The target is a virion structural protein, or possibly one domain of it, and the binder is a 112-residue nanobody (VHH).

Target sequence: MANSFKLKTFDGSSTAANTDMTIYTCPASTEATIIGMSIANITTSQITVDVKVENNDGDNIFIIRDAPIPSGGTLIPVGGDQKLVLEASDLVKVQSDTANSADTALSVLEIS

Starting nanobody: EVQLVESGGGLVQAGGSLRLSCVASGITIGTRQMAWYRQPPGNERDWVATIDKDKTNYADSVKGRFTVSRDNAKNTLYLQMNSLEPEDTATYYCWDDRDQIWGQGTLVTVSS

Predicted structure:
Amino acid sequence: MANSFKLKTFDGSSTAANTDMTIYTCPASTEATIIGMSIANITTSQITVDVKVENNDGDNIFIIRDAPIPSGGTLIPVGGDQKLVLEASDLVKVQSDTANSADTALSVLEIS
Amino acid sequence: EVQLVESGGGLVQAGGSLRLSCVASGITIGTRQMAWYRQPPGNERDWVATIDKDKTNYADSVKGRFTVSRDNAKNTLYLQMNSLEPEDTATYYCWDDRDQIWGQGTLVTVSS
């Protein structure tokens, strides 16, 4: 059994508009705890974002839906008292209404 | 092991056309969310187009000129690029969103 802290990032300059983007896929034989997640708007206008978890049964559950982030703002979908536990093959996904818009960072503890 | 292999890049005159191919192995692309990105020299990777099931989405800079498609019998993703401009010069990458796999890239150079 190994415990590993990971940083997963998605470069906002690569954001696809109106398309779910997978930020993290929990590896096989691994359980993960999301310690924190941030989404920063790197544009000069407001953007709107969704955050979803897709479980290994294929269910898509919104953590955040249609959340506005003002220019220069940051959304913290997971942090403080909220923790998310992922099993193997579970996904964390982000969608933005705006291309080139959303720097995403995810801090994860993996136990394998 | 999942691998994505791009081909079809080369030197082309402005106004010309190229068709890029991305052959997948280790997965069946089927209805998976797949995308094309490009990295201009000295710049970051930039989103170009996404195909997800029956839906396609394009960056504003390529809309009307580029078409993403796939041929499931050949397990291949395509990017048809028409009316090429010098600003389209970049290394083009195929992306599998689910497994977060990049291809090796294929260089497209558009001369004026």

The site combines a loop stretch, target S14 to D20, with strand residues F10, M21, T22, T25 and L91 and the loop residues A99 and N100. Numbering runs sequentially along each chain, not by an antibody scheme. Every structure and every effect on binding described here comes from computation, not experiment. Each trial makes substitutions in the parent sequence, the best nanobody so far, and is compared with it.

Q: Trial 1 makes D97->L and Q100->N in CDR3. D97 packs against target M21 and T22 and hydrogen-bonds to T22, while Q100 bonds to the backbone of T22 and I23. What happens?

A: Predicted binding is far weaker, and the model cannot place the nanobody reliably. Leucine has no side-chain hydrogen bonds to offer and asparagine has less reach than glutamine, so either could loosen the hold on this strand.

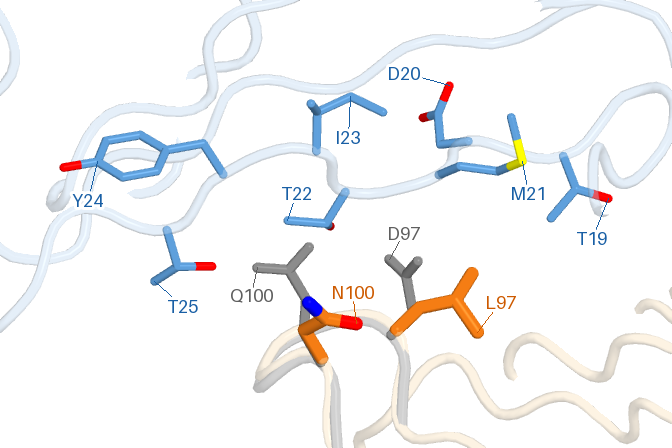
D97->L and Q100->N, overlaid on the parent's pose near target M21, T22 and I23, with old side chains gray, new ones orange and target residues blue. Each close-up shows one of several predicted models, with close polar atoms joined by dashes; only those that persist from model to model count as bonds in the text.

Q: Trial 2 pairs Q33->H in CDR1 with R98->Y in CDR3. Q33 hydrogen-bonds to the backbone of target D20, and R98 uses its own backbone to bond to target T25. How does the pair fare?

A: It comes out far behind in the prediction, with no dependable pose. Histidine may miss the bond that flexible glutamine makes, though tyrosine could equally be responsible.

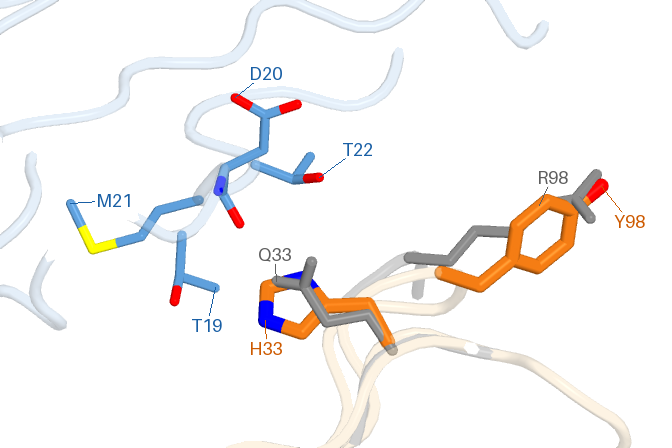
Q33->H and R98->Y, overlaid on the parent's pose near target T19 to T22.

Q: Trial 3 reverses a CDR2 charge with D52->K. D52 has no consistent contact with the target. Does it matter?

A: The substitution is computed to be strongly unfavorable, leaving the binding position uncertain. The contacts do not explain why.

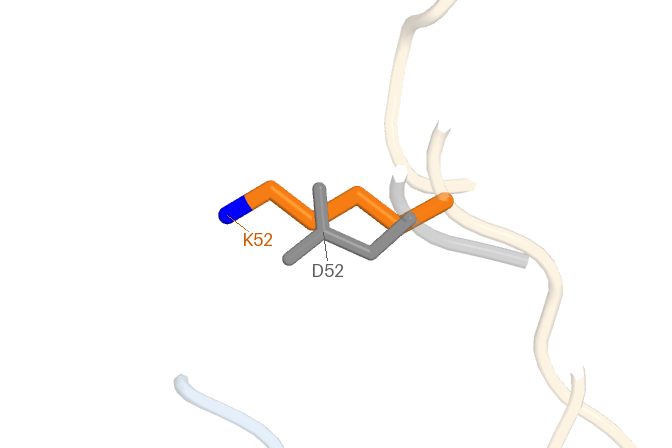
D52->K, with no target residue near enough to draw.

Q: Trial 4 combines N57->G in CDR2 with D97->L. N57 hydrogen-bonds to the backbone of target A17, and D97 holds target M21 and T22. What is the effect?

A: The pair is expected to hurt badly, and no convincing complex forms in the model. Sharing L97 with trial 1 casts suspicion on that residue, but glycine also removes a bonding side chain.

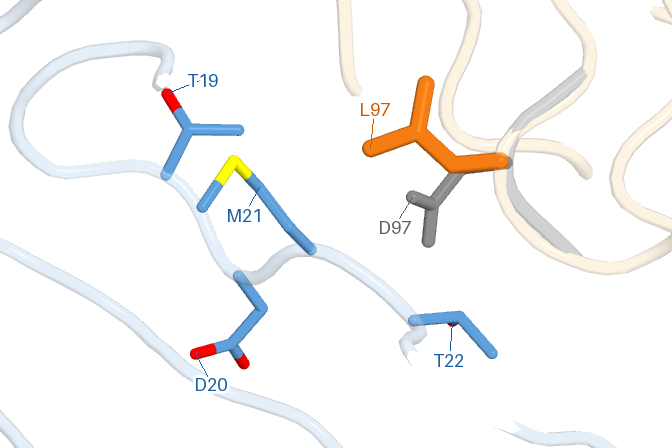
D97->L, overlaid on the parent's pose near target M21 and T22.

Q: Trial 5 makes D54->G in CDR2 and Q100->H. D54 has no lasting target contact, while Q100 bonds to the backbone of target T22 and I23. Which way does it go?

A: Predicted binding is stronger, and this becomes the parent sequence. H100 keeps the T22 backbone bond, gives up I23 and packs against target F10. Binder W95 now meets F10 and M21, and binder E44 loses both its bond to target S13 and its closeness to the like-charged D11. Gathering rings around F10 plausibly helps, although G54, still out of contact, may contribute.

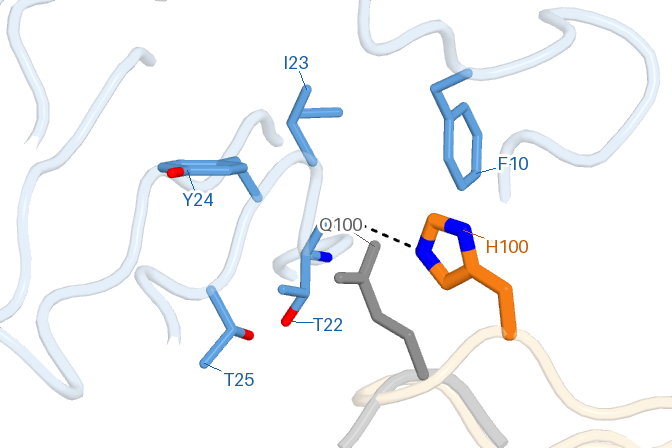
Q100->H beside target F10, T22 and I23.

Q: Trial 6 tries N57->F alone. In this parent, N57 hydrogen-bonds to target T19 and the backbone of A17. How does a ring compare?

A: Predicted binding is essentially unchanged, so the parent stays. F57 rests against target N18 and T19, and binder E44 returns to S13 and D11. The new packing may roughly repay the lost hydrogen bonds.

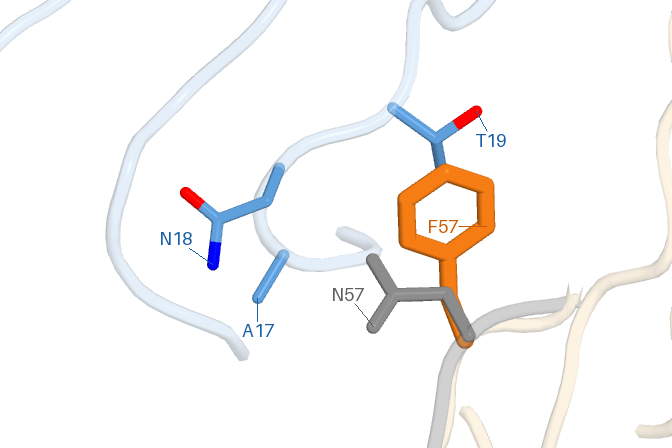
N57->F beside target A17, N18 and T19.

Q: Trial 7 makes Q33->M and R98->N. Q33 bonds to the backbone of target D20, whereas R98 now only grazes target T22 and T25. What follows?

A: The variant falls far behind in the prediction and has no trustworthy pose. Methionine resembles glutamine in length but lacks its amide, so loss of the D20 bond is a plausible cause, inseparable here from N98.

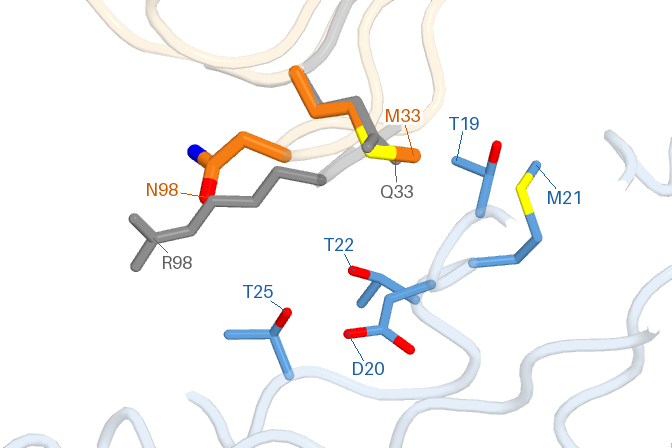
Q33->M and R98->N, overlaid on the parent's pose near target D20, T22 and T25.

Q: Trial 8 makes T50->V in CDR2 and D97->E. T50 just brushes target A16 and T19, and D97 packs against M21 and T22 while bonding to T22. What is the result?

A: The pair is computed to be favorable, and both substitutions are carried forward. V50, with a methyl in place of a hydroxyl, packs against A16 and T19. The longer E97 keeps the T22 bonds and also reaches D20. Binder Q33 gains packing on T19 and D20 and binder D46 bonds to S14, while the binder's W47, N57 and W95 lose contact with A17, T19 and M21, respectively. A closer fit around T19 and D20 may explain the gain, but neither substitution can be credited alone.

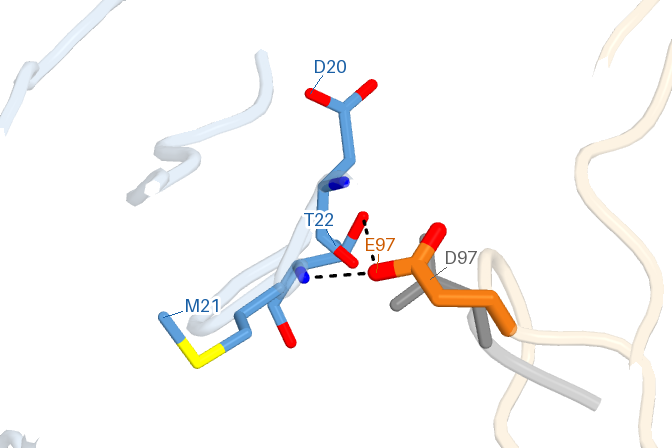
D97->E beside target D20, M21 and T22.

Q: Trial 9 makes N57->W and E97->R. N57 now packs against target A16 and bonds to the A17 backbone, while E97 spans target D20 to T22. How does this do?

A: Predicted binding is much weaker, with no reliable placement. Arginine might seem suited to the acidic D20, but it cannot accept hydrogen bonds from T22 as a carboxylate can. Tryptophan's bulk may also interfere.

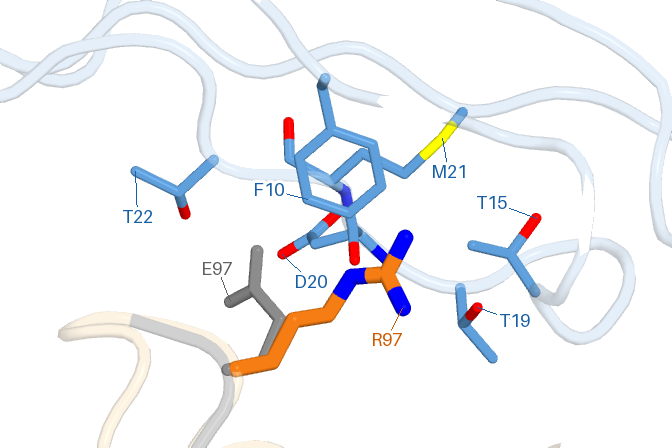
E97->R, overlaid on the parent's pose near target D20, M21 and T22.

Q: Trial 10 makes N57->L and E97->T, again replacing the contacts with target A16 and A17 and with D20 to T22. What does the model give?

A: These substitutions are expected to hurt greatly, and the pose is uncertain. Threonine is polar but may be too short to replace glutamate's bonds, while leucine's share is unknown.

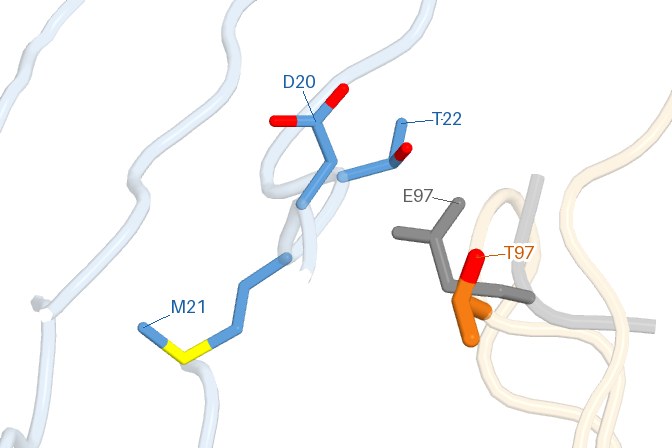
E97->T beside target D20, M21 and T22.

Q: Trial 11 makes N57->F in the parent carrying V50 and E97. N57 touches target A16 and bonds to the A17 backbone. What happens in this setting?

A: It comes out ahead in the prediction and becomes the parent sequence. F57 packs against target T19, and binder V50 loses its A16 contact. Unlike in trial 6, N57 has no T19 bond to surrender, which may make the exchange cheaper. A substitution's value can depend on its neighbors.

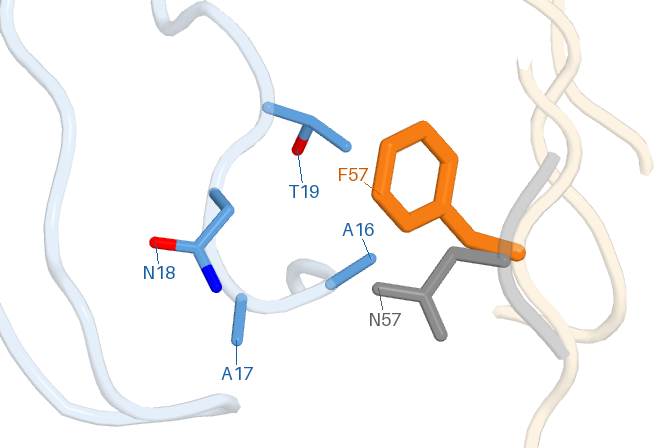
N57->F beside target A16 to T19.

Q: Trial 12 tests R98->L. R98 now lies against target L91. Does its charge count?

A: The prediction hardly moves, and R98 is retained. L98 also packs against L91, while binder H100 loses its packing on T22. The L91 contact seems to need only an aliphatic surface, which both side chains supply.

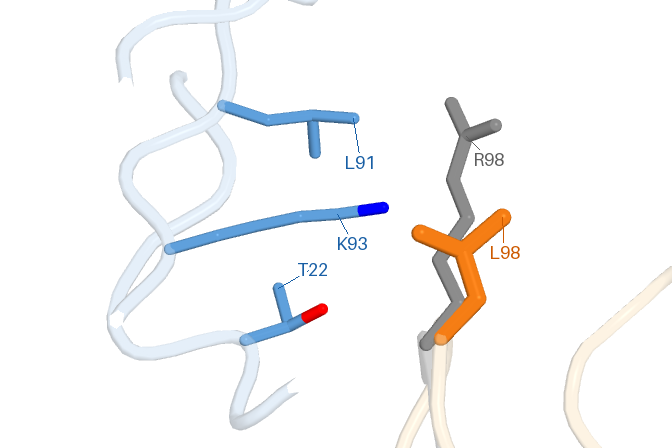
R98->L beside target T22, L91 and K93.

Q: Trial 13 makes E97->L and H100->W. Both old residues pack against and bond to target T22, with E97 also touching D20 and M21, and H100 touching F10. What is the outcome?

A: The pair is computed to be highly unfavorable, and no credible pose emerges. Leucine again removes the carboxylate, so this says little about whether tryptophan could suit F10.

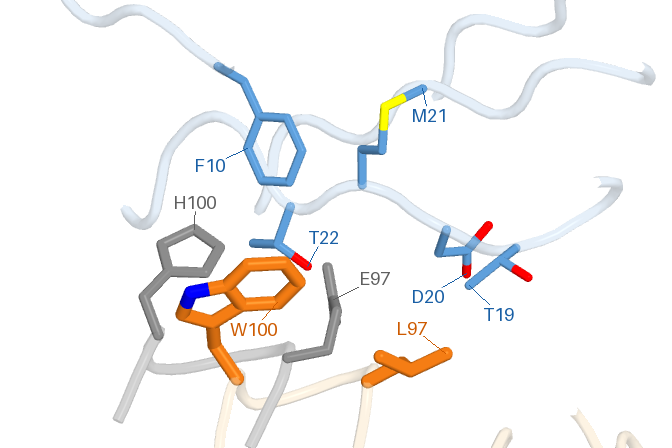
E97->L and H100->W, overlaid on the parent's pose near target F10 and D20 to T22.

Q: Trial 14 makes F57->I and R98->Y. F57 packs against target T19, and R98 against target L91. How does the variant compare?

A: Predicted binding drops sharply. I57 only skims A16, A17 and T19, while Y98 keeps the L91 contact and binder H100 loses its T22 packing. Isoleucine may cover T19 poorly, but Y98, also present in trial 2, remains a suspect.

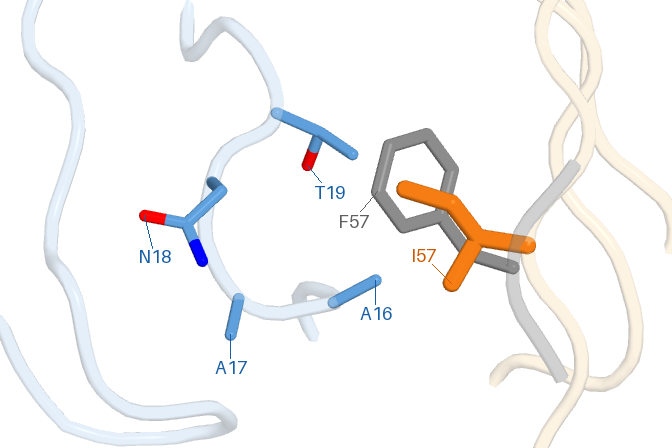
F57->I beside target A16 to T19.

Q: Trial 15 makes V50->I and F57->H, changing two residues that both pack against target T19. What comes of it?

A: The variant lands well behind in the prediction, by a large margin. H57 still touches T19, but I50 shifts to A16. Binder Q33 loses its packing on T19 and D20, and binder E97 no longer reaches D20. The larger isoleucine or the more polar ring may unsettle the fit along this loop.

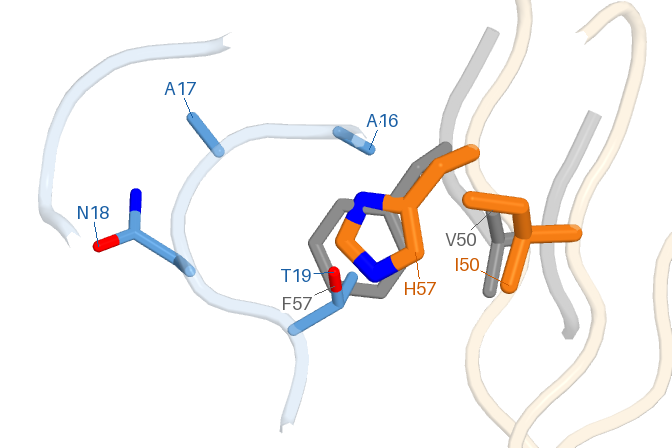
V50->I and F57->H beside target A16 to T19.

Q: Trial 16 makes Q33->Y and H100->S. Q33 packs against target T19 and D20 and bonds to the D20 backbone, while H100 engages target F10 and T22. What is the effect?

A: Predicted binding is far weaker, and the nanobody has no settled position. Tyrosine may crowd the loop, and serine is probably too small to reach F10.

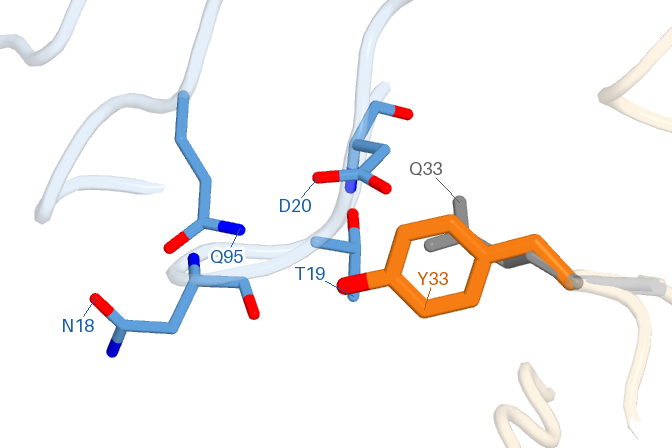
Q33->Y, overlaid on the parent's pose near target N18, T19 and D20.

Q: Trial 17 makes E97->S and R98->P. E97 holds target D20 to T22, and R98 touches target L91. How does the pair fare?

A: It is expected to hurt severely, again without a reliable pose. Serine lacks glutamate's reach and charge, and proline may distort the CDR3 backbone.

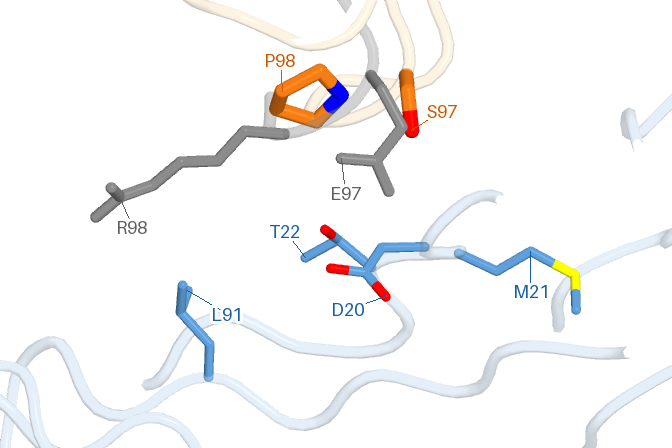
E97->S and R98->P beside target D20 to T22 and L91.

The best design overall is that of trial 11, carrying T50->V, D54->G, N57->F, D97->E and Q100->H. Its interface is modelled with confidence, and its predicted binding is far stronger than the starting nanobody's.

Final nanobody: EVQLVESGGGLVQAGGSLRLSCVASGITIGTRQMAWYRQPPGNERDWVAVIDKGKTFYADSVKGRFTVSRDNAKNTLYLQMNSLEPEDTATYYCWDERDHIWGQGTLVTVSS

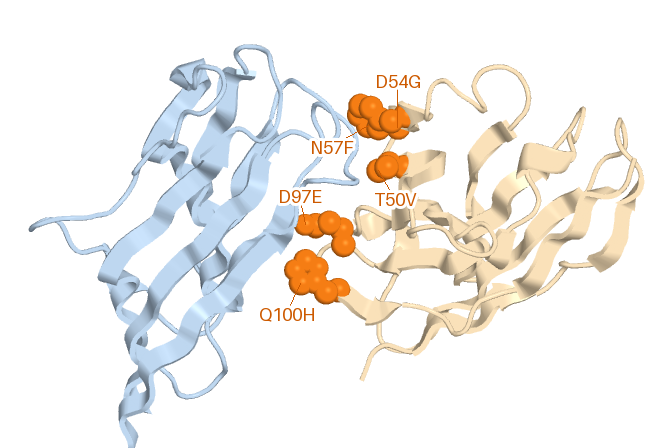
The final complex, with the target pale blue, the nanobody pale orange and side chains that differ from the start as orange spheres.

Against this target, the predictions favor hydrogen bonds to the exposed backbone of D20 and T22, with packing on either side. That means glutamine at binder position 33, an acid at 97 (glutamate in the best design), and histidine at 100, which joins binder W95 against target F10. Target T19 suits a compact valine at 50 and, in that setting, phenylalanine at 57. Position 98 accepts arginine or leucine against target L91. The binder's framework residues Y37, D46 and W47, never varied, hold target S14, with W47 also reaching T15, A16 and N100.

The predictions argue against lysine at binder position 52, even though the final D52 sits near the like-charged target D20. They also discourage replacing Q33, losing the acid at 97, placing tyrosine at 98, or combining I50 with H57, though all of that evidence comes from paired substitutions.